Client: The target is the acid stress chaperone HdeA: MKKLTLALFISGFALSAQASEYPAKCKELIDLTFEAAELQPEIKAQLGMTKEEMLKVSEDAWKTMSDADKQSALAGCKAAAEQQKQVVEALKAQKK

The starting antibody Fv is: VH: EVQLVESGGGLVQPGKSLKLSCEASGFISYFSTTHWVRQAPGRGLESVAYIDQTGSIKKYADAVKGRFTVSRDNAKNLLFLQMNILKSEDTAMYYCARLQGRFGYWGQGTMVTVSS VL: DIQMTQSPSSLPASLGDRVTINCQASQDIGYFLNWYQQKPGKAPKLLIYYADNLGDGVPSRFSGSGSGRDSSFTISSLESEDIGSYYCQQLRSLPGTFGPGTKLEIK

The two are predicted to dock like this:
């Protein structure tokens, strides 16, 4: 009884801690969006935030989100990253 | 340069609907969380709605929950505020704004007047 | 929702004065607080972000401080162009709520 209770508690903490990190898919979305901007000089010139600044702001916002909002954000990052991959591929294919 | 331009305001009767648009220039729209903020004549600033950069998170002020819906189309750099069941207390200048870290961009606003 | 208060609501001051506006949150907002200036008939302008960082192109006579529940905004030496309304906004809990504003006037 004592050993079983402790093991469940440790497992729950480990899973919760991993779920709190800023998702790799959201980092990928940032990377892809800046890659697309590098391929479009007029857009790059209009930025006003480095990739590092955008990552920092996004990580800070993530820390304030509820678990439900974190799951919604992750789903949004996954969908948007797929779209941005296609944008980057299309820009590269234009042969400038 | 970053610009936000609201449109769709006007005079409407109570109970009717309006849809506001905000056109965001450039790439920055994909990174920015966006706020709809209103200001009744002679009054202070009041948050109305929030939408995150992907549109997956939407938040509303209590006064507009169930009546207003925020949305975005990042491919077209457009943001929307659908306002249903308008009331006289919704009369205000409506701004779209990008408020994130050092980025504090506001449009010039579009006026919504709800009157019989 | 996090409620924001501001004091004073109206602030008459003389040119050259040091002006301080206070903002208080109903719960801890950390450093997630901005200050805005609004001139009559104009959109608001960002002055201070994340409690104490100066916005782009904002004169160095403006400053912000504080964290948690209590924040302040200071103009070190008032100039005539500083007339307008000033708002704090918390961005810890969305949608970010504004303080009721402070109207700054020349005596």
């Amino acid at each position: 009884m004592k050993k079983l209770t402790l093991a469940l508690f440790i497992s729950g903490f480990a899973l919760s801690a991993q779920a709190s990190e800023y998702p790799a898919k959201c980092k990928e979305l940032i990377d892809l969006t800046f890659e697309a901007a590098e391929l479009q000089p007029e857009i790059k010139a209009q930025l006003g935030m480095t990739k590092e600044e955008m990552l920092k702001v996004s990580e800070d916002a993530w820390k304030t989100m509820s678990d439900a909002d974190k799951q919604s954000a992750l789903a949004g990052c996954k969908a948007a990253a797929e779209q941005q991959k296609q944008v980057v591929e299309a820009l590269k294919a234009q042969k400038k | 340069e970053v610009q936000l331009v609201e449109s769709g305001g006007g005079l409407v009767q109570p109970g009717k609907s309006l849809k506001l648009s905000c056109e965001a220039s450039g790439f920055i729209s994909y990174f920015s969380t966006t706020h709809w903020v209103r200001q009744a004549p002679g009054r202070g600033l009041e948050s109305v709605a929030y939408i995150d950069q992907t549109g997956s998170i939407k938040k509303y002020a209590d006064a507009v929950k169930g009546r207003f819906t925020v949305s975005r189309d990042n491919a077209k750099n457009l943001l929307f505020l659908q306002m249903n069941i308008l009331k006289s207390e919704d009369t205000a200048m409506y701004y779209c704004a990008r408020l994130q870290g050092r980025f504090g961009y506001w449009g010039q606003g579009t006026m919504v007047t709800v009157s019989s | 929702d996090i409620q924001m208060t501001q004091s004073p609501s109206s602030l008459p001051a003389s040119l050259g004065d040091r002006v301080t506006i206070n903002c208080q949150a109903s719960q801890d907002i950390g450093y997630f607080l901005n200050w805005y200036q609004q001139k009559p008939g104009k959109a608001p302008k960002l002055l201070i972000y994340y409690a104490d960082n100066l916005g782009d192109g904002v004169p160095s006579r403006f400053s912000g401080s504080g964290s948690g529940r209590d924040s302040s905004f200071t103009i070190s030496s008032l100039e005539s162009e500083d007339i307008g309304s000033y708002y704090c906004q918390q961005l810890r809990s969305l949608p970010g709520t504004f303080g009721p504003g402070t109207k700054l006037e020349i005596k």

Consultant: All structures and binding effects here are computed by a model rather than measured.

Client: Numbering each chain sequentially, how is predicted binding affected by heavy-chain Y30F+S56I?

Consultant: Very negatively. In the parent, Y30 in CDR-H1 grazes target T33 and Q84, and S56 in CDR-H2 hydrogen-bonds to the backbone of target S72. Both mutations remove a hydroxyl, and the model can no longer place the antibody reliably. Isoleucine cannot make serine's side-chain bond, which may contribute.

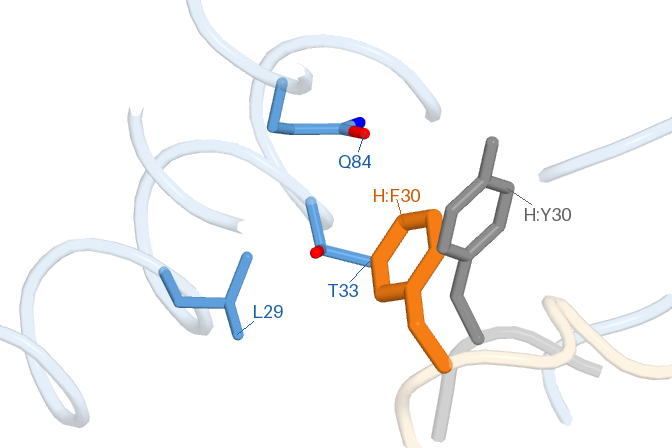
Heavy-chain Y30F near target L29, T33 and Q84, with the old side chain gray, the new one orange and target residues blue. Dashes in these pictures mark polar contacts in a single prediction; only those that persist from model to model count as bonds in the text.

Client: Is heavy-chain I28T+F103R predicted to strengthen or weaken binding?

Consultant: Predicted to weaken it. F103 in CDR-H3 rests against target G48 and M49, whereas arginine hydrogen-bonds to the backbone of target A45. In CDR-H1, T28 reaches target I43, where I28 has no stable contact, and heavy-chain V2 meets target Q46. These gains apparently fail to repay the lost packing.

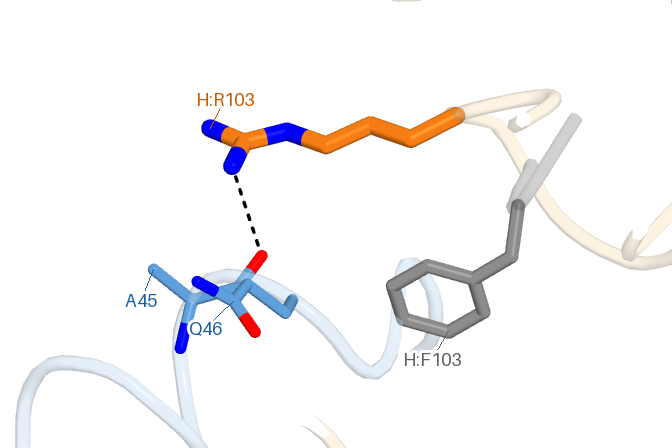
Heavy-chain F103R near target A45 and Q46, with the old binder laid onto the new pose.

Client: What happens to binding with heavy-chain T54K+S56I+F103N?

Consultant: It likely goes down, and the antibody docks differently. In CDR-H2, K54 leaves threonine's place against target G76 to touch A80 and hydrogen-bond to Q83. I56 takes over G76 but loses the S72 bond. N103 trades packing for a bond to the target's Q46 backbone. With so much moving, no single mutation can be blamed.

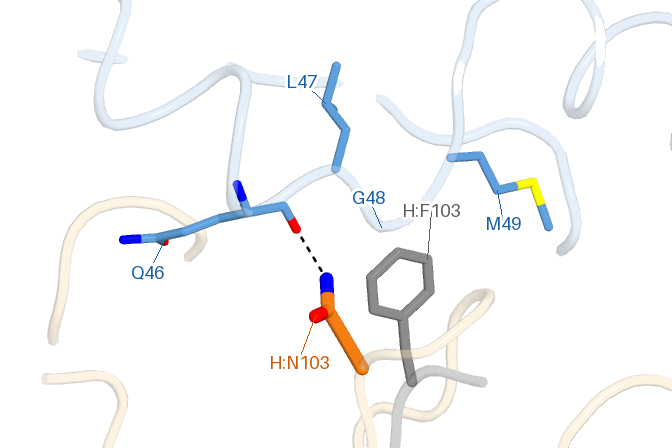
Heavy-chain F103N beside target Q46, L47, G48 and M49.

Client: Does heavy-chain F31L with light-chain Y31F+Y50L improve binding?

Consultant: No, predicted binding is far worse, with no dependable pose. Heavy-chain F31 in CDR-H1 nestles among target I30, T33, F34 and M54, a largely hydrophobic patch that leucine may fill less well. The light-chain tyrosines only brush target D60 and V57, though their loss could also matter.

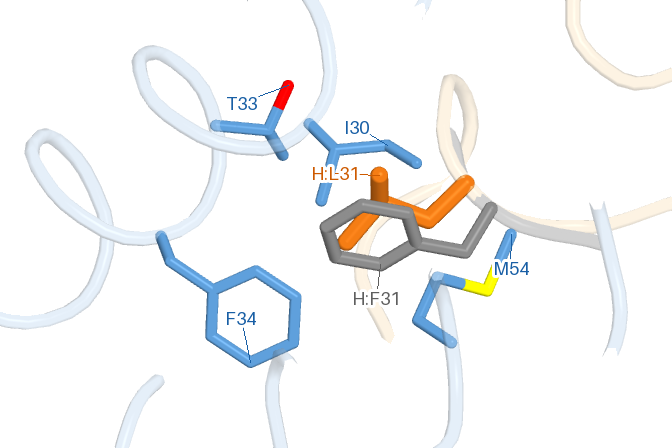
Heavy-chain F31L near target I30, T33, F34 and M54, with the variant laid onto the parent's pose.

Client: Assume heavy-chain I57N and light-chain Y31R+F32E are introduced. Is binding predicted to drop?

Consultant: No, it is predicted to stay about level, in a different pose. Heavy-chain 57, in CDR-H2, swaps packing against target M65, D69 and A73 for a bond to the S72 backbone. In CDR-L1, R31 finds no steady partner. E32 leaves phenylalanine's site on target D60 and T64 to touch S66 and bond to the D67 backbone, though D67's like charge may offset that. The starting design remains the parent.

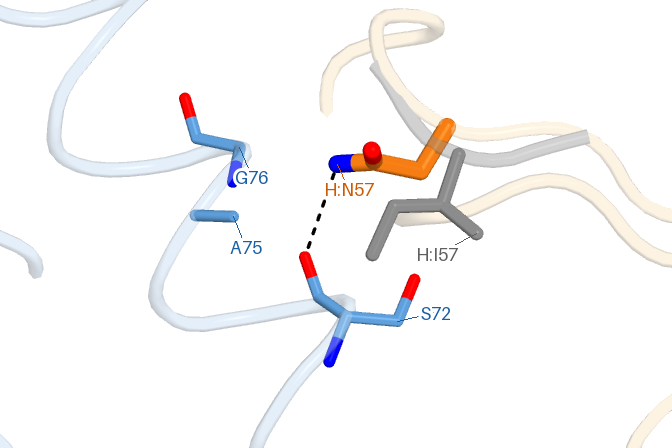
Heavy-chain I57N near target S72, A75 and G76, with the old binder laid onto the new pose.

Client: Does heavy-chain R102N+F103M bind more tightly than the parent?

Consultant: No, much less tightly by prediction, and its placement is uncertain. R102 in CDR-H3 bonds to the target's G48 backbone and forms a salt bridge with E53. Asparagine is shorter and uncharged, while methionine removes the neighboring ring, so this loop plausibly loses its grip.

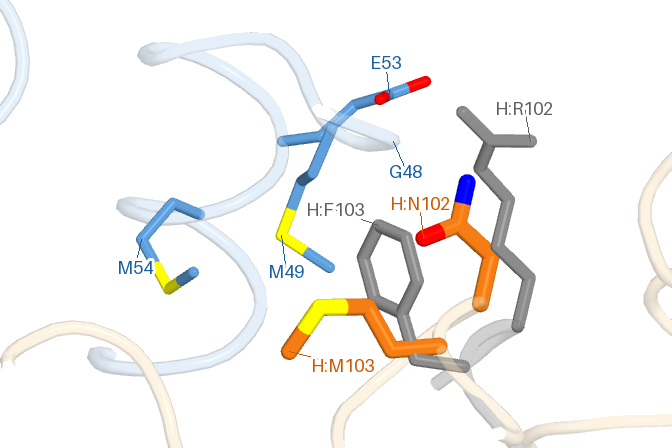
Heavy-chain R102N+F103M near target G48, M49, E53 and M54.

Client: How is predicted binding affected by heavy-chain S29N+D52N with light-chain N53K?

Consultant: Positively, and this candidate becomes the parent. These positions, in CDR-H1, CDR-H2 and CDR-L2, make no steady target contact before or after, so contacts don't explain the gain. The added net positive charge might suit a site containing target E53, D60 and D69.

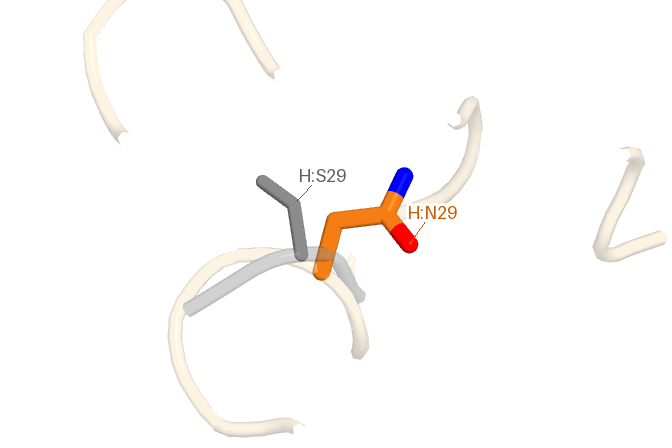
Heavy-chain S29N, with no target residue close enough to draw.

Client: Should heavy-chain F27R+Y30H with light-chain F32Y strengthen or weaken binding?

Consultant: It is predicted to weaken it sharply, leaving no trustworthy pose. F27 in CDR-H1 lies against target T33, F34, A37, I43 and L47, a mostly nonpolar surface that probably suits arginine poorly. The other mutations alter contacts with target T33 and T64 and may share the blame.

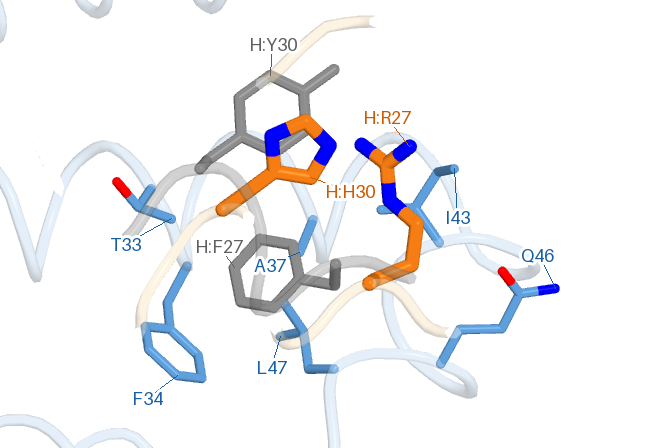
Heavy-chain F27R+Y30H near target T33, F34, A37, I43, Q46 and L47.

Client: What happens to binding with heavy-chain F27N+F31M+K59N?

Consultant: It likely falls a long way, and the model settles on no clear arrangement. Both CDR-H1 phenylalanines leave the hydrophobic surface, where F31 now touches target I30 and M54. K59 in CDR-H2 also gives up its salt bridge to target D69, which neutral asparagine cannot replace.

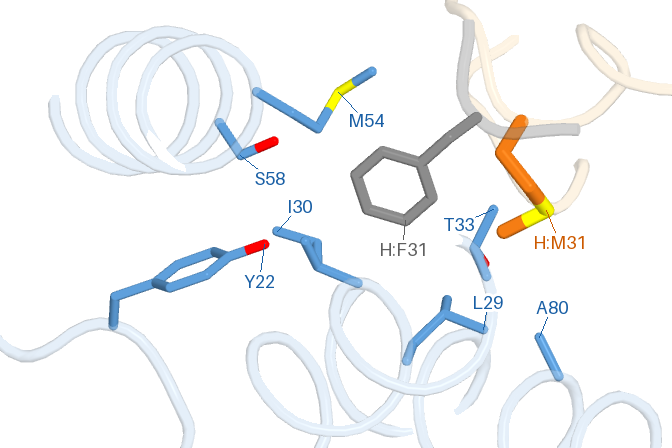
Heavy-chain F31M near target L29, I30, T33 and M54, with the variant laid onto the parent's pose.

Client: Does heavy-chain N29F+F31L+R102L make it bind better?

Consultant: No, it is expected to bind far worse, again without a reliable pose. N29 has no steady contact to lose, but F31 gives up its ring, and leucine at 102 can offer no side-chain bond to target G48 or E53. A greasier paratope is evidently not enough.

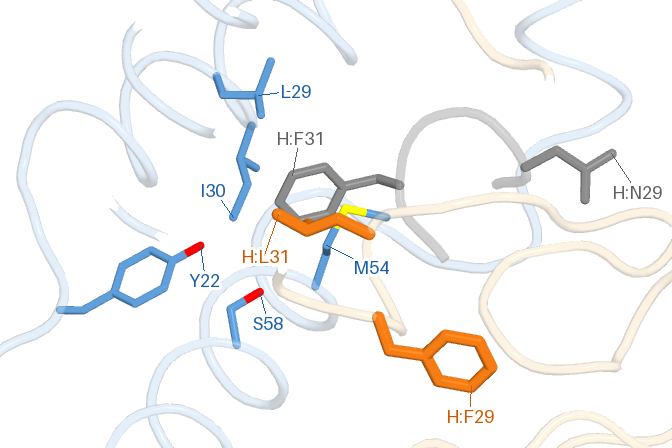
Heavy-chain F31L+N29F near target Y22, L29, I30, M54 and S58.

Client: Suppose we make heavy-chain R102P with light-chain F32L. Does predicted binding drop?

Consultant: Yes, steeply. Proline loses arginine's links to target G48 and E53, and it has no backbone NH to donate either. Light-chain L32 loses phenylalanine's contact with target T64, and heavy-chain I57 slips off target M65.

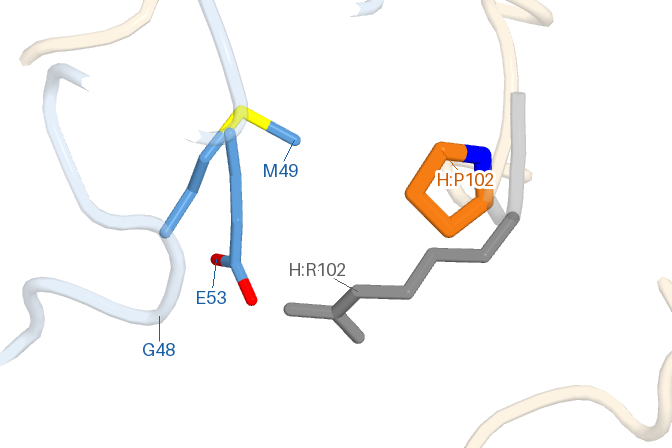
Heavy-chain R102P beside target G48, M49 and E53.

Client: Does heavy-chain I28N with light-chain F32I bind more tightly than the parent?

Consultant: No, less tightly in the model. Heavy-chain 28 moves from target M49 to T33, and light-chain I32, like leucine, makes no lasting contact with T64. Heavy-chain F31 gains target L47, but F27 loses T33, A37 and I43. Lost packing is a plausible cause.

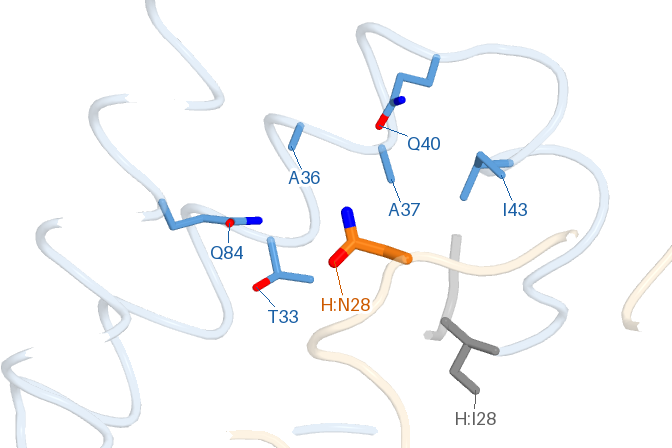
Heavy-chain I28N near target T33, A37 and I43, with the old binder laid onto the new pose.

Client: How does heavy-chain G101Q+F103Y affect predicted binding?

Consultant: Very negatively. In CDR-H3, Q101 presses on target V57, which glycine only skims. Y103 keeps target M49 and adds packing and a backbone bond at G48. The pose shifts, with heavy-chain I28 gaining target I43 and F31 gaining L47, while F27 loses T33, A37 and I43. The contacts don't account for so large a fall; perhaps the loop needs glycine's flexibility.

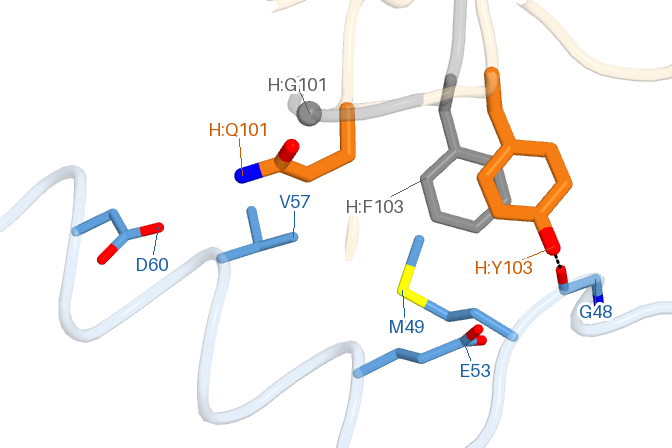
Heavy-chain F103Y+G101Q near target G48, M49, E53, V57 and D60.

Client: Is heavy-chain T34S+Q100N predicted to strengthen or weaken binding?

Consultant: Predicted to strengthen it, so it becomes the parent. Position 34 in CDR-H1 has no steady contact either way. In CDR-H3, Q100 lies against target V57, whereas the shorter N100 bonds to the Q46 backbone. As the pose shifts, heavy-chain G26 bonds to Q46 through its backbone, F103 touches Q46, and R102 settles against G48. F27 again loses T33, A37 and I43, so those contacts seem dispensable when the hold around target Q46 improves.

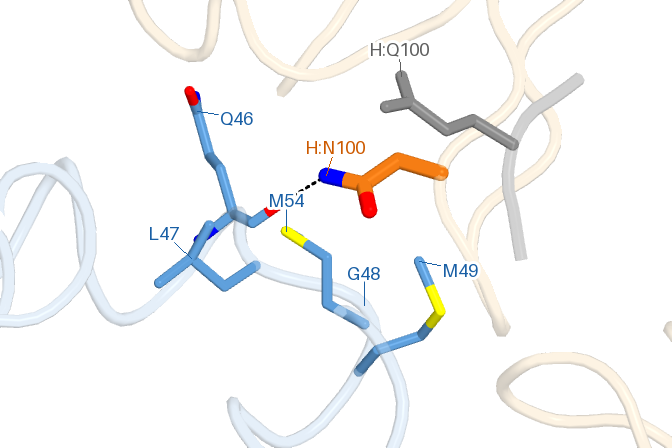
Heavy-chain Q100N near target Q46, L47, G48, M49 and M54, with the old binder laid onto the new pose.

Client: What happens to binding with heavy-chain F103K and light-chain Y50V?

Consultant: It likely goes up, and both mutations are kept. K103 retains phenylalanine's contacts with target Q46, L47 and G48 and adds a bond to the A45 backbone, as suits a long nonpolar stem with a charged tip. Heavy-chain R102 gains a bond to the L47 backbone, and F31 reaches A37. V50 in CDR-L2 only grazes target V57, which tyrosine packs against. Arginine at 103 also reaches A45 in a weaker candidate, so retained packing, the shifted pose or the partner mutation may make the difference.

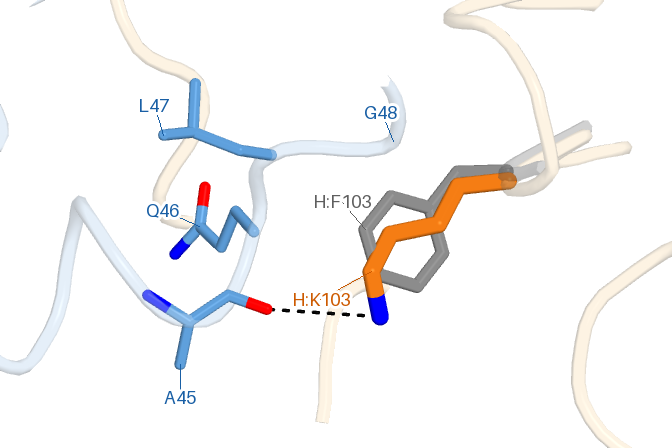
Heavy-chain F103K beside target A45, Q46, L47 and G48.

Client: Which design is best overall?

Consultant: That last candidate, carrying heavy-chain S29N+T34S+D52N+Q100N+F103K and light-chain Y50V+N53K. Its modelled interface is confident, and its predicted binding is far better than the start's.

Its sequence is: VH: EVQLVESGGGLVQPGKSLKLSCEASGFINYFSTSHWVRQAPGRGLESVAYINQTGSIKKYADAVKGRFTVSRDNAKNLLFLQMNILKSEDTAMYYCARLNGRKGYWGQGTMVTVSS VL: DIQMTQSPSSLPASLGDRVTINCQASQDIGYFLNWYQQKPGKAPKLLIYVADKLGDGVPSRFSGSGSGRDSSFTISSLESEDIGSYYCQQLRSLPGTFGPGTKLEIK

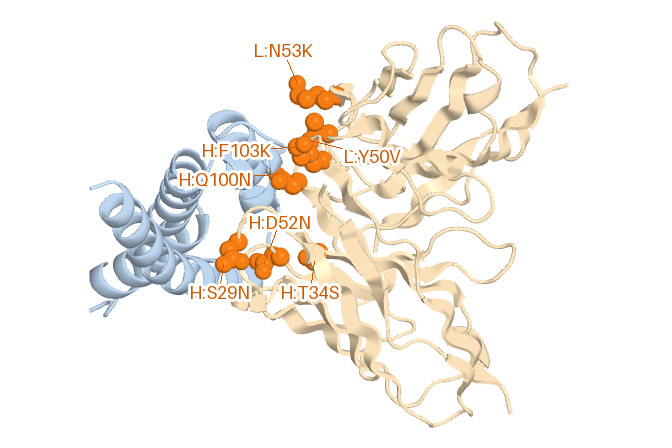
The final complex, with the target pale blue, the binder pale orange and side chains that differ from the start as orange spheres.

Client: What does this target want from a binder?

Consultant: The predictions favor hydrogen-bonding partners for the backbone of target A45 to G48: a short amide at heavy-chain 100, arginine at 102 and, in this pose, lysine at 103. The backbones of heavy-chain G26 and F27 also hold target Q46.

They favor aromatics in CDR-H1, with F31 against target T33, F34, A37, L47 and M54, and Y30 against L29, A80 and Q84 while bonding to Q83. In CDR-H2, S56 supplies a hydroxyl for target S72 and K59 a positive charge for D69. Light-chain Y31 and F32 cover the area around target D60.

Avoid replacing heavy-chain F27, Y30, F31, S56 or R102, enlarging G101, or putting aliphatic residues at light-chain 32. Every candidate doing so is predicted to bind worse, although each carries several mutations, so the individual roles remain inferences.